# Antibody Fv against the sporulation protein Gin: a walk through the mutants

The target was Inhibitor of sigma-G Gin, from Bacillota.

Target sequence: MNIMCVSCCKENLSKDEIGVNKKLLGESVLEYYCINCLAEYLEVSVEDLEDKIEEFKEQGCTLFD

Starting antibody Fv, heavy then light chain: VH: QVQLVQSGAEVKKPGSSVKVSCKASGGTSRVLLSSWVRQAPGQGLEWMGWIMPHNGKTNYAQKFQGRVIITADESSNTAYMELNSLKSEDTAVYYCAKLLMTTITDDDDVTQEYSTIWGQGTMVTVSS VL: DIVLTQTPLSLPVSLGDQASISCRSSQSLLDDDGNTYLHWYLQKPGQSPKLLIYKVSNLDSGVPDRFSGSGSGTDFTLKISRVEAEDLGVYFCSQWEAQGPETFGAGTKLELK

Every structure and every binding outcome described here was computed, and none was measured in a laboratory.

## Light K55R

The starting design was the first incumbent, meaning the best design so far. Residues are numbered sequentially along each chain, not by an antibody scheme. Light Lys55, in CDR-L2, made only glancing contact with the target's Asn2 and Glu11. The change swapped one positively charged side chain for another. The mutant was a poorer predicted binder, and the incumbent stayed. The model could not place Arg55 with confidence, so its contacts are unknown. Since arginine keeps the positive charge, charge alone does not explain the result.

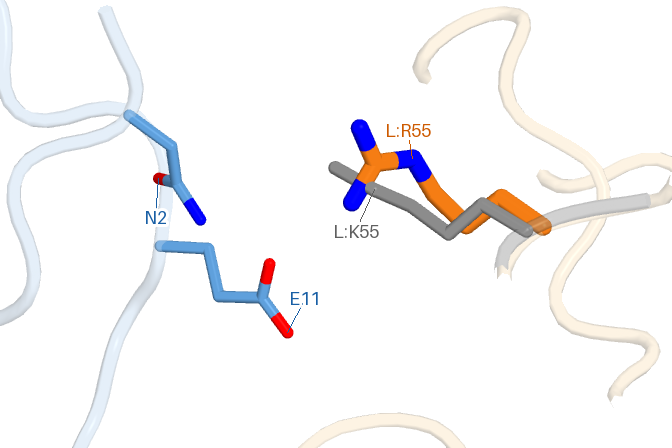
Light K55R laid onto the earlier design's pose, near target Asn2 and Glu11, with the old side chain gray, the new one orange and the target blue. Only one of the repeated predictions is pictured each time, with dashes for its possible hydrogen bonds; the text counts only contacts that most of the models share.

## Heavy L32F with heavy H54E

This mutant carried two changes. Heavy Leu32, in CDR-H1, packed against target Val6 and Cys9. Heavy His54, in CDR-H2, packed against target Ser7 and Tyr33. The modelled interface deteriorated badly, and the incumbent stayed. Neither new side chain had a trustworthy position. Phenylalanine is bulkier than leucine, and glutamate brings a negative charge; either could have done the harm, and this mutant cannot separate them.

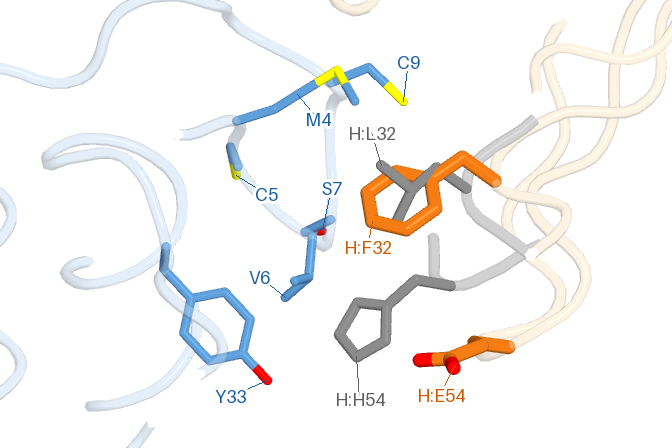
Heavy L32F and H54E, with target Met4, Cys5, Val6, Ser7, Cys9 and Tyr33.

## Heavy M52N

Heavy Met52, in CDR-H2, packed on the target's Cys8 and Cys9. The change put a shorter, polar side chain there. The mutant scored below the incumbent, which was kept. No reliable placement emerged for Asn52. A likely reason is that asparagine is a poor substitute for methionine's long, nonpolar side chain in this packing.

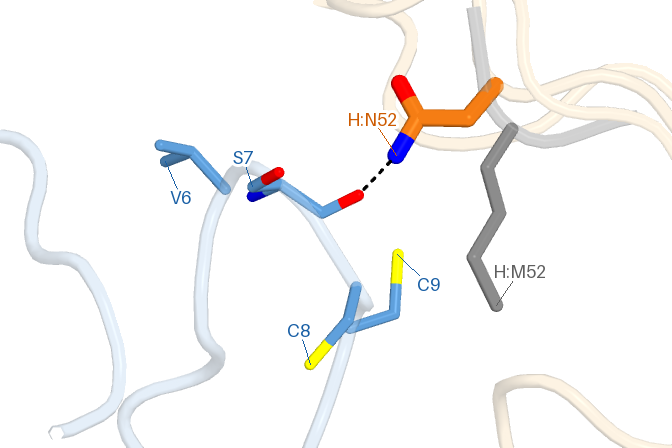
Heavy M52N, with target Val6, Ser7, Cys8 and Cys9.

## Heavy L32K

Here heavy Leu32, the residue packed on target Val6 and Cys9, was changed by itself, to lysine. By the model, the mutant was far less likely to bind, so the incumbent stayed. The pose around Lys32 was too uncertain to read. The result fits the idea that a charged side chain suits this nonpolar contact poorly.

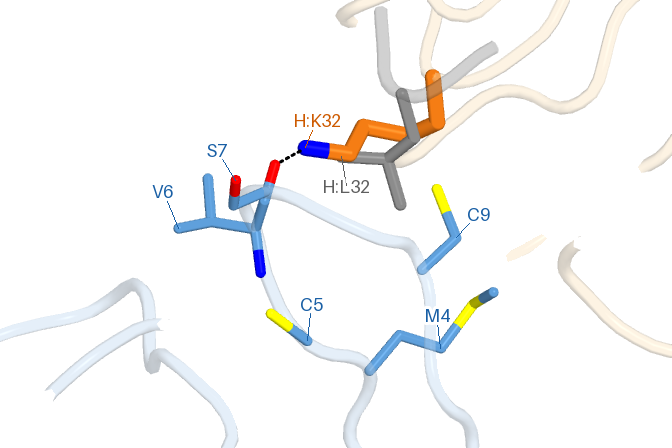
Heavy L32K, with target Met4, Cys5, Val6, Ser7 and Cys9.

## Heavy Y114F

Heavy Tyr114, in CDR-H3, did two jobs: it packed on target Met4 and hydrogen-bonded to that residue's backbone. Phenylalanine keeps the aromatic ring but has no hydroxyl. The mutant was predicted to bind more weakly, and the incumbent held its place. Phe114 could not be positioned with confidence. Loss of the hydrogen bond is the probable cause, since the ring was still there to pack.

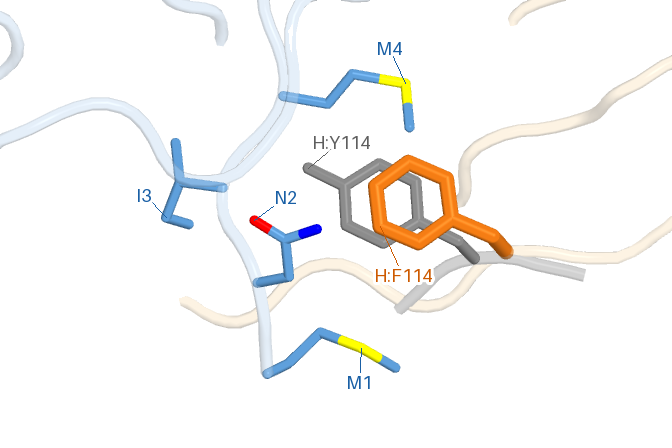
Heavy Y114F, with target Met1, Asn2, Ile3 and Met4.

## Heavy Y114I

The same tyrosine, with its packing and hydrogen bond at target Met4, was next changed to isoleucine, which is nonpolar but has neither ring nor hydroxyl. This mutant also ranked below the incumbent in predicted binding, and it was not carried forward. The model offered no dependable view of Ile114. Here too, the missing hydrogen bond is a plausible reason.

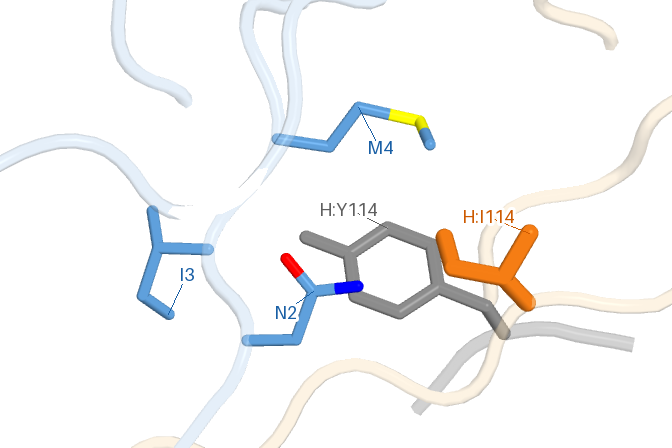
Heavy Y114I, with target Asn2, Ile3 and Met4.

## Heavy T111G with heavy Y114F

Two CDR-H3 changes were combined. Heavy Thr111 had no steady contact with the target, while heavy Tyr114 packed on Met4 and hydrogen-bonded to its backbone. The mutant was a worse predicted binder than the incumbent, which remained in place. Neither Gly111 nor Phe114 had a settled position. Y114F had already lowered the prediction when tested alone, so it may account for this result; T111G alone was not tested.

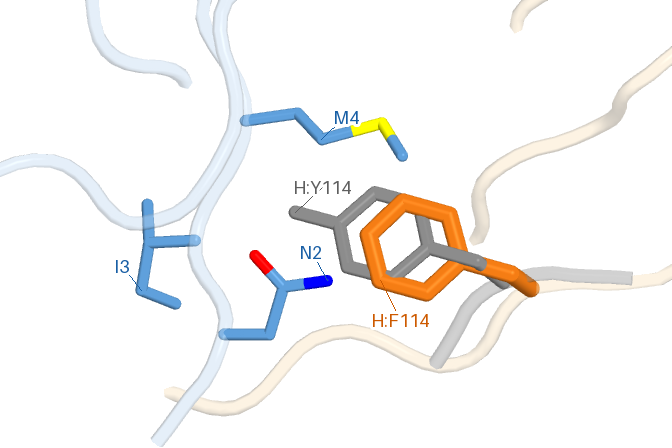
Heavy Y114F from the double mutant, with target Asn2, Ile3 and Met4.

## Light N35D with light A98P

Two light-chain changes were combined. Light Asn35, in CDR-L1, just grazed target Asn12. Light Ala98, in CDR-L3, packed on target Cys9. The modelled interface improved, and the double mutant became the new incumbent, carrying both changes forward. Pro98 still packed on Cys9, as a small nonpolar side chain plausibly could. Asp35 sat near Glu11, a like charge that would not be expected to help. The two changes were never separated, so neither can be given the credit.

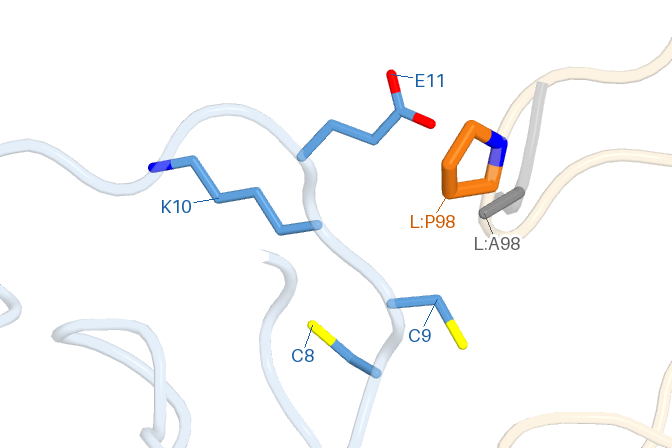
Light A98P, with target Cys8, Cys9, Lys10 and Glu11.

## Heavy H54R

In this incumbent, heavy His54 packed on target Ser7 and Tyr33 and hydrogen-bonded to Tyr33. The change installed a longer side chain with a firm positive charge. The mutant was predicted to bind far more weakly, and the incumbent stayed. Arg54 had no dependable placement. The contacts do not explain so large a drop.

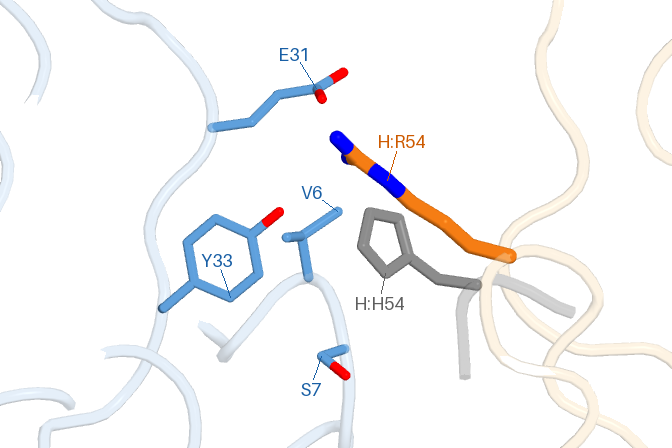
Heavy H54R laid onto the earlier design's pose, with target Val6, Ser7, Glu31 and Tyr33.

## Heavy N55S

Heavy Asn55, in CDR-H2, hydrogen-bonded both to the backbone of target Ser7 and to Ser7's side chain. Serine is also polar, but shorter. The mutant scored about level with the incumbent and was not adopted. Ser55 only brushed Ser7, while heavy Tyr114 gained a hydrogen bond to the backbone of target Asn2. That gain may have offset the weaker contact at Ser7.

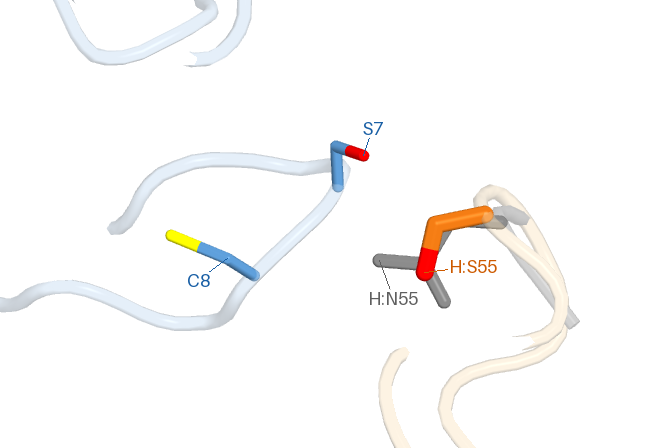
Heavy N55S, with target Ser7 and Cys8.

## Heavy M101D with light K55H

One change fell in each chain. Heavy Met101, in CDR-H3, packed against target Glu31. Light Lys55, which had only grazed Glu11 in the starting design, now formed a salt bridge with it. By the model, this mutant was much less likely to bind, and the incumbent was retained. Neither new residue could be located reliably. Asp101 would put a negative charge near Glu31, and histidine is a less dependable positive charge than lysine. Either might have contributed, but the pair does not show which.

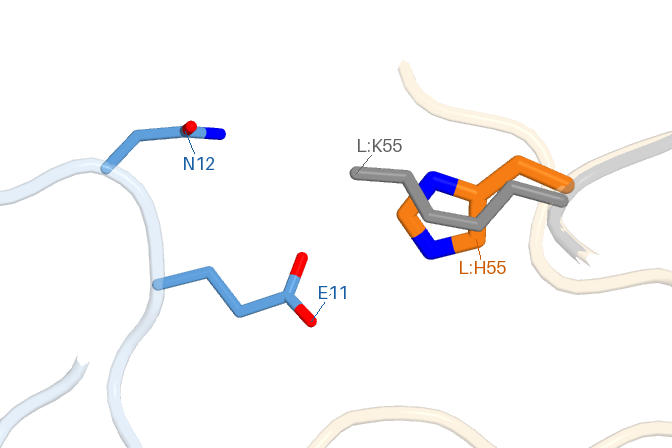
Light K55H laid onto the earlier design's pose, with target Glu11 and Asn12.

## Heavy L32I

Heavy Leu32 now packed on target Met4 and Val6. Isoleucine has the same size and is also nonpolar; only the branching differs. The mutant fell far below the incumbent in predicted binding and was dropped. Ile32 lacked a credible position. Polarity cannot be the reason here, so side-chain shape may matter at this position.

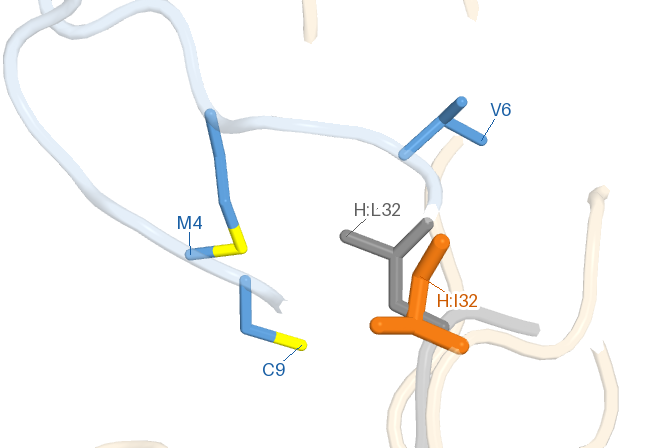
Heavy L32I, with target Met4, Val6 and Cys9.

## Heavy M52V

Heavy Met52 still packed on target Cys8 and Cys9. Valine is nonpolar too, but shorter and branched. The modelled interface became much worse, so the incumbent stayed. The model was unsure where Val52 belonged. Because M52N had also lowered the prediction, and both replacements are shorter than methionine, lost reach is a reasonable inference.

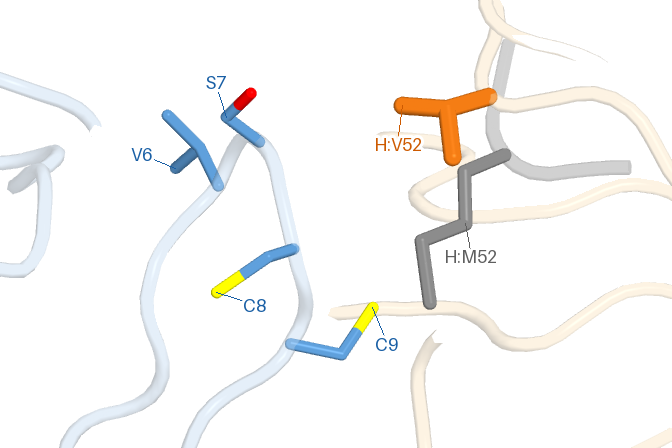
Heavy M52V, with target Val6, Ser7, Cys8 and Cys9.

## Light D33N

Light Asp33, in CDR-L1, had no steady contact with the target. The change removed its negative charge while nearly keeping its size. The mutant was a better predicted binder and became the new incumbent, with D33N added to N35D and A98P. Asn33 made no steady target contact either, so the contacts do not explain the gain.

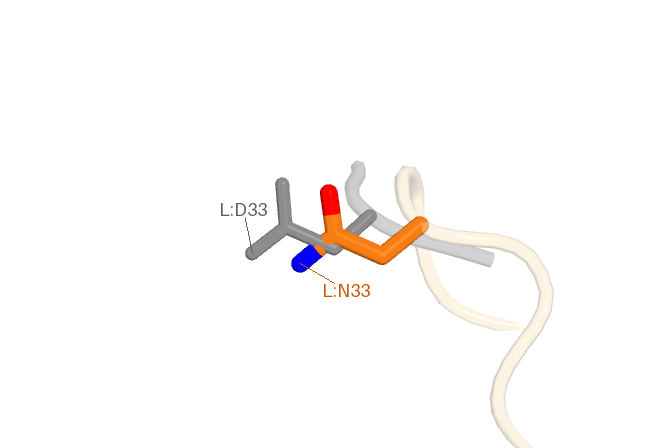
Light D33N, with no target residue close enough to be drawn.

## Heavy T105V

Heavy Thr105, in CDR-H3, made no steady contact with the target. The change replaced its hydroxyl with a methyl group. Predicted binding was essentially unchanged, and the incumbent was kept. Val105 made no steady contact either, although heavy Thr111 now packed on target Met1. That extra contact brought no clear predicted benefit.

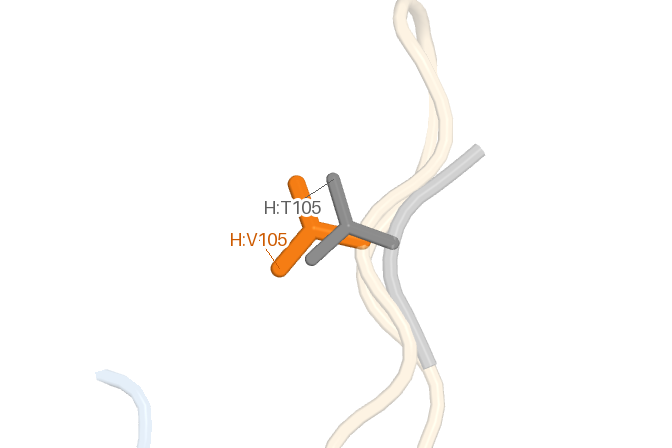
Heavy T105V, with no target residue close enough to be drawn.

## Heavy H54R in the D33N background

The earlier H54R change was made on the newer incumbent, which differed from the previous background only by light D33N. Heavy His54 packed on target Ser7 and hydrogen-bonded to Tyr33. This time the mutant was predicted to bind more tightly than the incumbent and replaced it. Arg54 packed on Val6 and Ser7, kept a hydrogen bond to Tyr33 and formed a salt bridge with Glu31. Attraction between opposite charges probably helped. Why the same change fared so badly before D33N is not clear from the contacts.

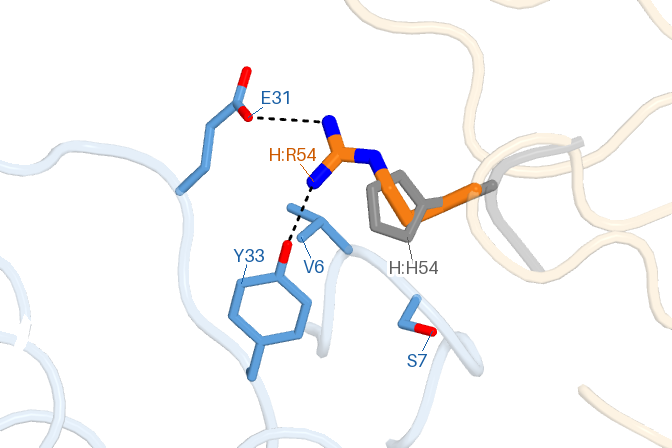
Heavy H54R, with target Val6, Ser7, Glu31 and Tyr33.

## Heavy Y114T

Heavy Tyr114 still packed on target Met4 and hydrogen-bonded to its backbone. Threonine has a hydroxyl but no ring, and is much smaller. The mutant was a far poorer predicted binder, and the incumbent stayed. The antibody settled in a different pose, with Thr114 barely reaching target Glu31. A hydroxyl without the large aromatic ring was apparently not enough.

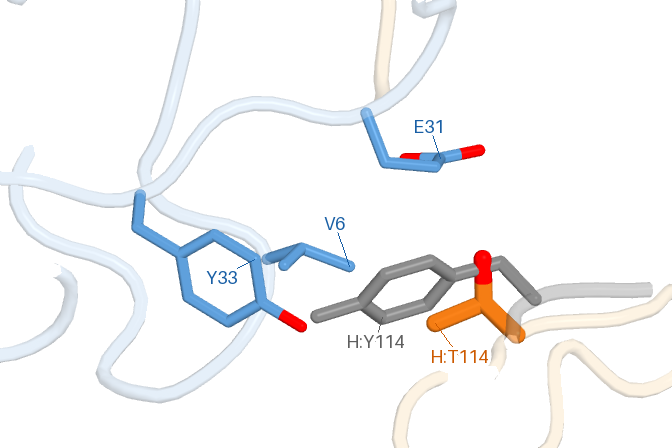
Heavy Y114T, with the old binder laid onto the new pose, and target Val6, Glu31 and Tyr33.

## The final design

The last incumbent was the overall best, and its prediction was far better than that of the starting design. It carried heavy H54R and light D33N, N35D and A98P.

Final antibody Fv, heavy then light chain: VH: QVQLVQSGAEVKKPGSSVKVSCKASGGTSRVLLSSWVRQAPGQGLEWMGWIMPRNGKTNYAQKFQGRVIITADESSNTAYMELNSLKSEDTAVYYCAKLLMTTITDDDDVTQEYSTIWGQGTMVTVSS VL: DIVLTQTPLSLPVSLGDQASISCRSSQSLLDDNGDTYLHWYLQKPGQSPKLLIYKVSNLDSGVPDRFSGSGSGTDFTLKISRVEAEDLGVYFCSQWEPQGPETFGAGTKLELK

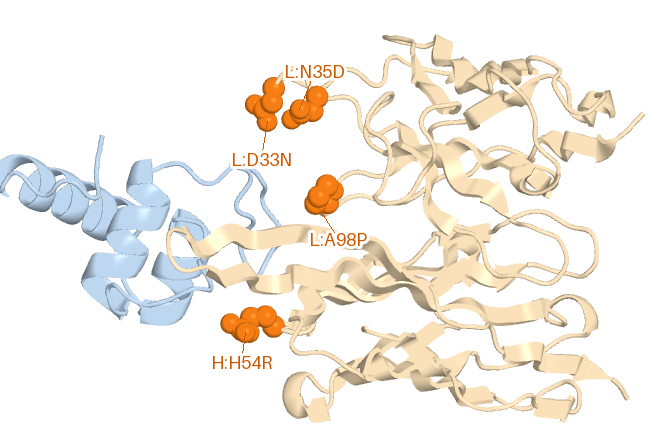
The whole final complex, with the target pale blue, the binder pale orange and the side chains that differ from the start shown as orange spheres.

## What this target wanted from a binder

The predictions favored a nonpolar heavy-chain centre facing target residues Met4 to Cys9. At heavy 32 they favored leucine: lysine and isoleucine each failed badly alone, and phenylalanine did so alongside H54E. At heavy 52 they favored methionine, long and nonpolar, over asparagine or valine.

Heavy 114 called for tyrosine, with both its ring and its hydroxyl. Phenylalanine, isoleucine and threonine each lacked at least one of these, and all lowered the prediction. Heavy 55 was more forgiving, since asparagine and serine came out about equal.

Charge mattered around target Glu31. In the final model, heavy Arg30 and Arg54 both formed salt bridges with it. Arginine at heavy 54 was favored only once light D33N was present, so that advice depends on the background. A negative charge facing Glu31 looks unwise, though M101D was tested only together with K55H.

On the light chain, the predictions favored lysine at 55, where it paired with target Glu11; arginine did worse, and histidine was tried only in a losing pair. Proline at 98 packed on Cys9 and Glu11, but its benefit was never separated from that of N35D. Asparagine at 33 was favored for reasons the contacts do not reveal.

Other contacts were never tested by a change. Heavy Leu99 packed on Met4, heavy Gln112 hydrogen-bonded to the backbone of Leu30, and light Gln99 did the same to the backbone of Cys8. Keeping them is a sensible default, not a demonstrated need. Overall, the predictions favored well-fitted nonpolar side chains at the centre, positive charge opposite the target's glutamates, and caution with shorter or differently shaped replacements at heavy 32, 52 and 114.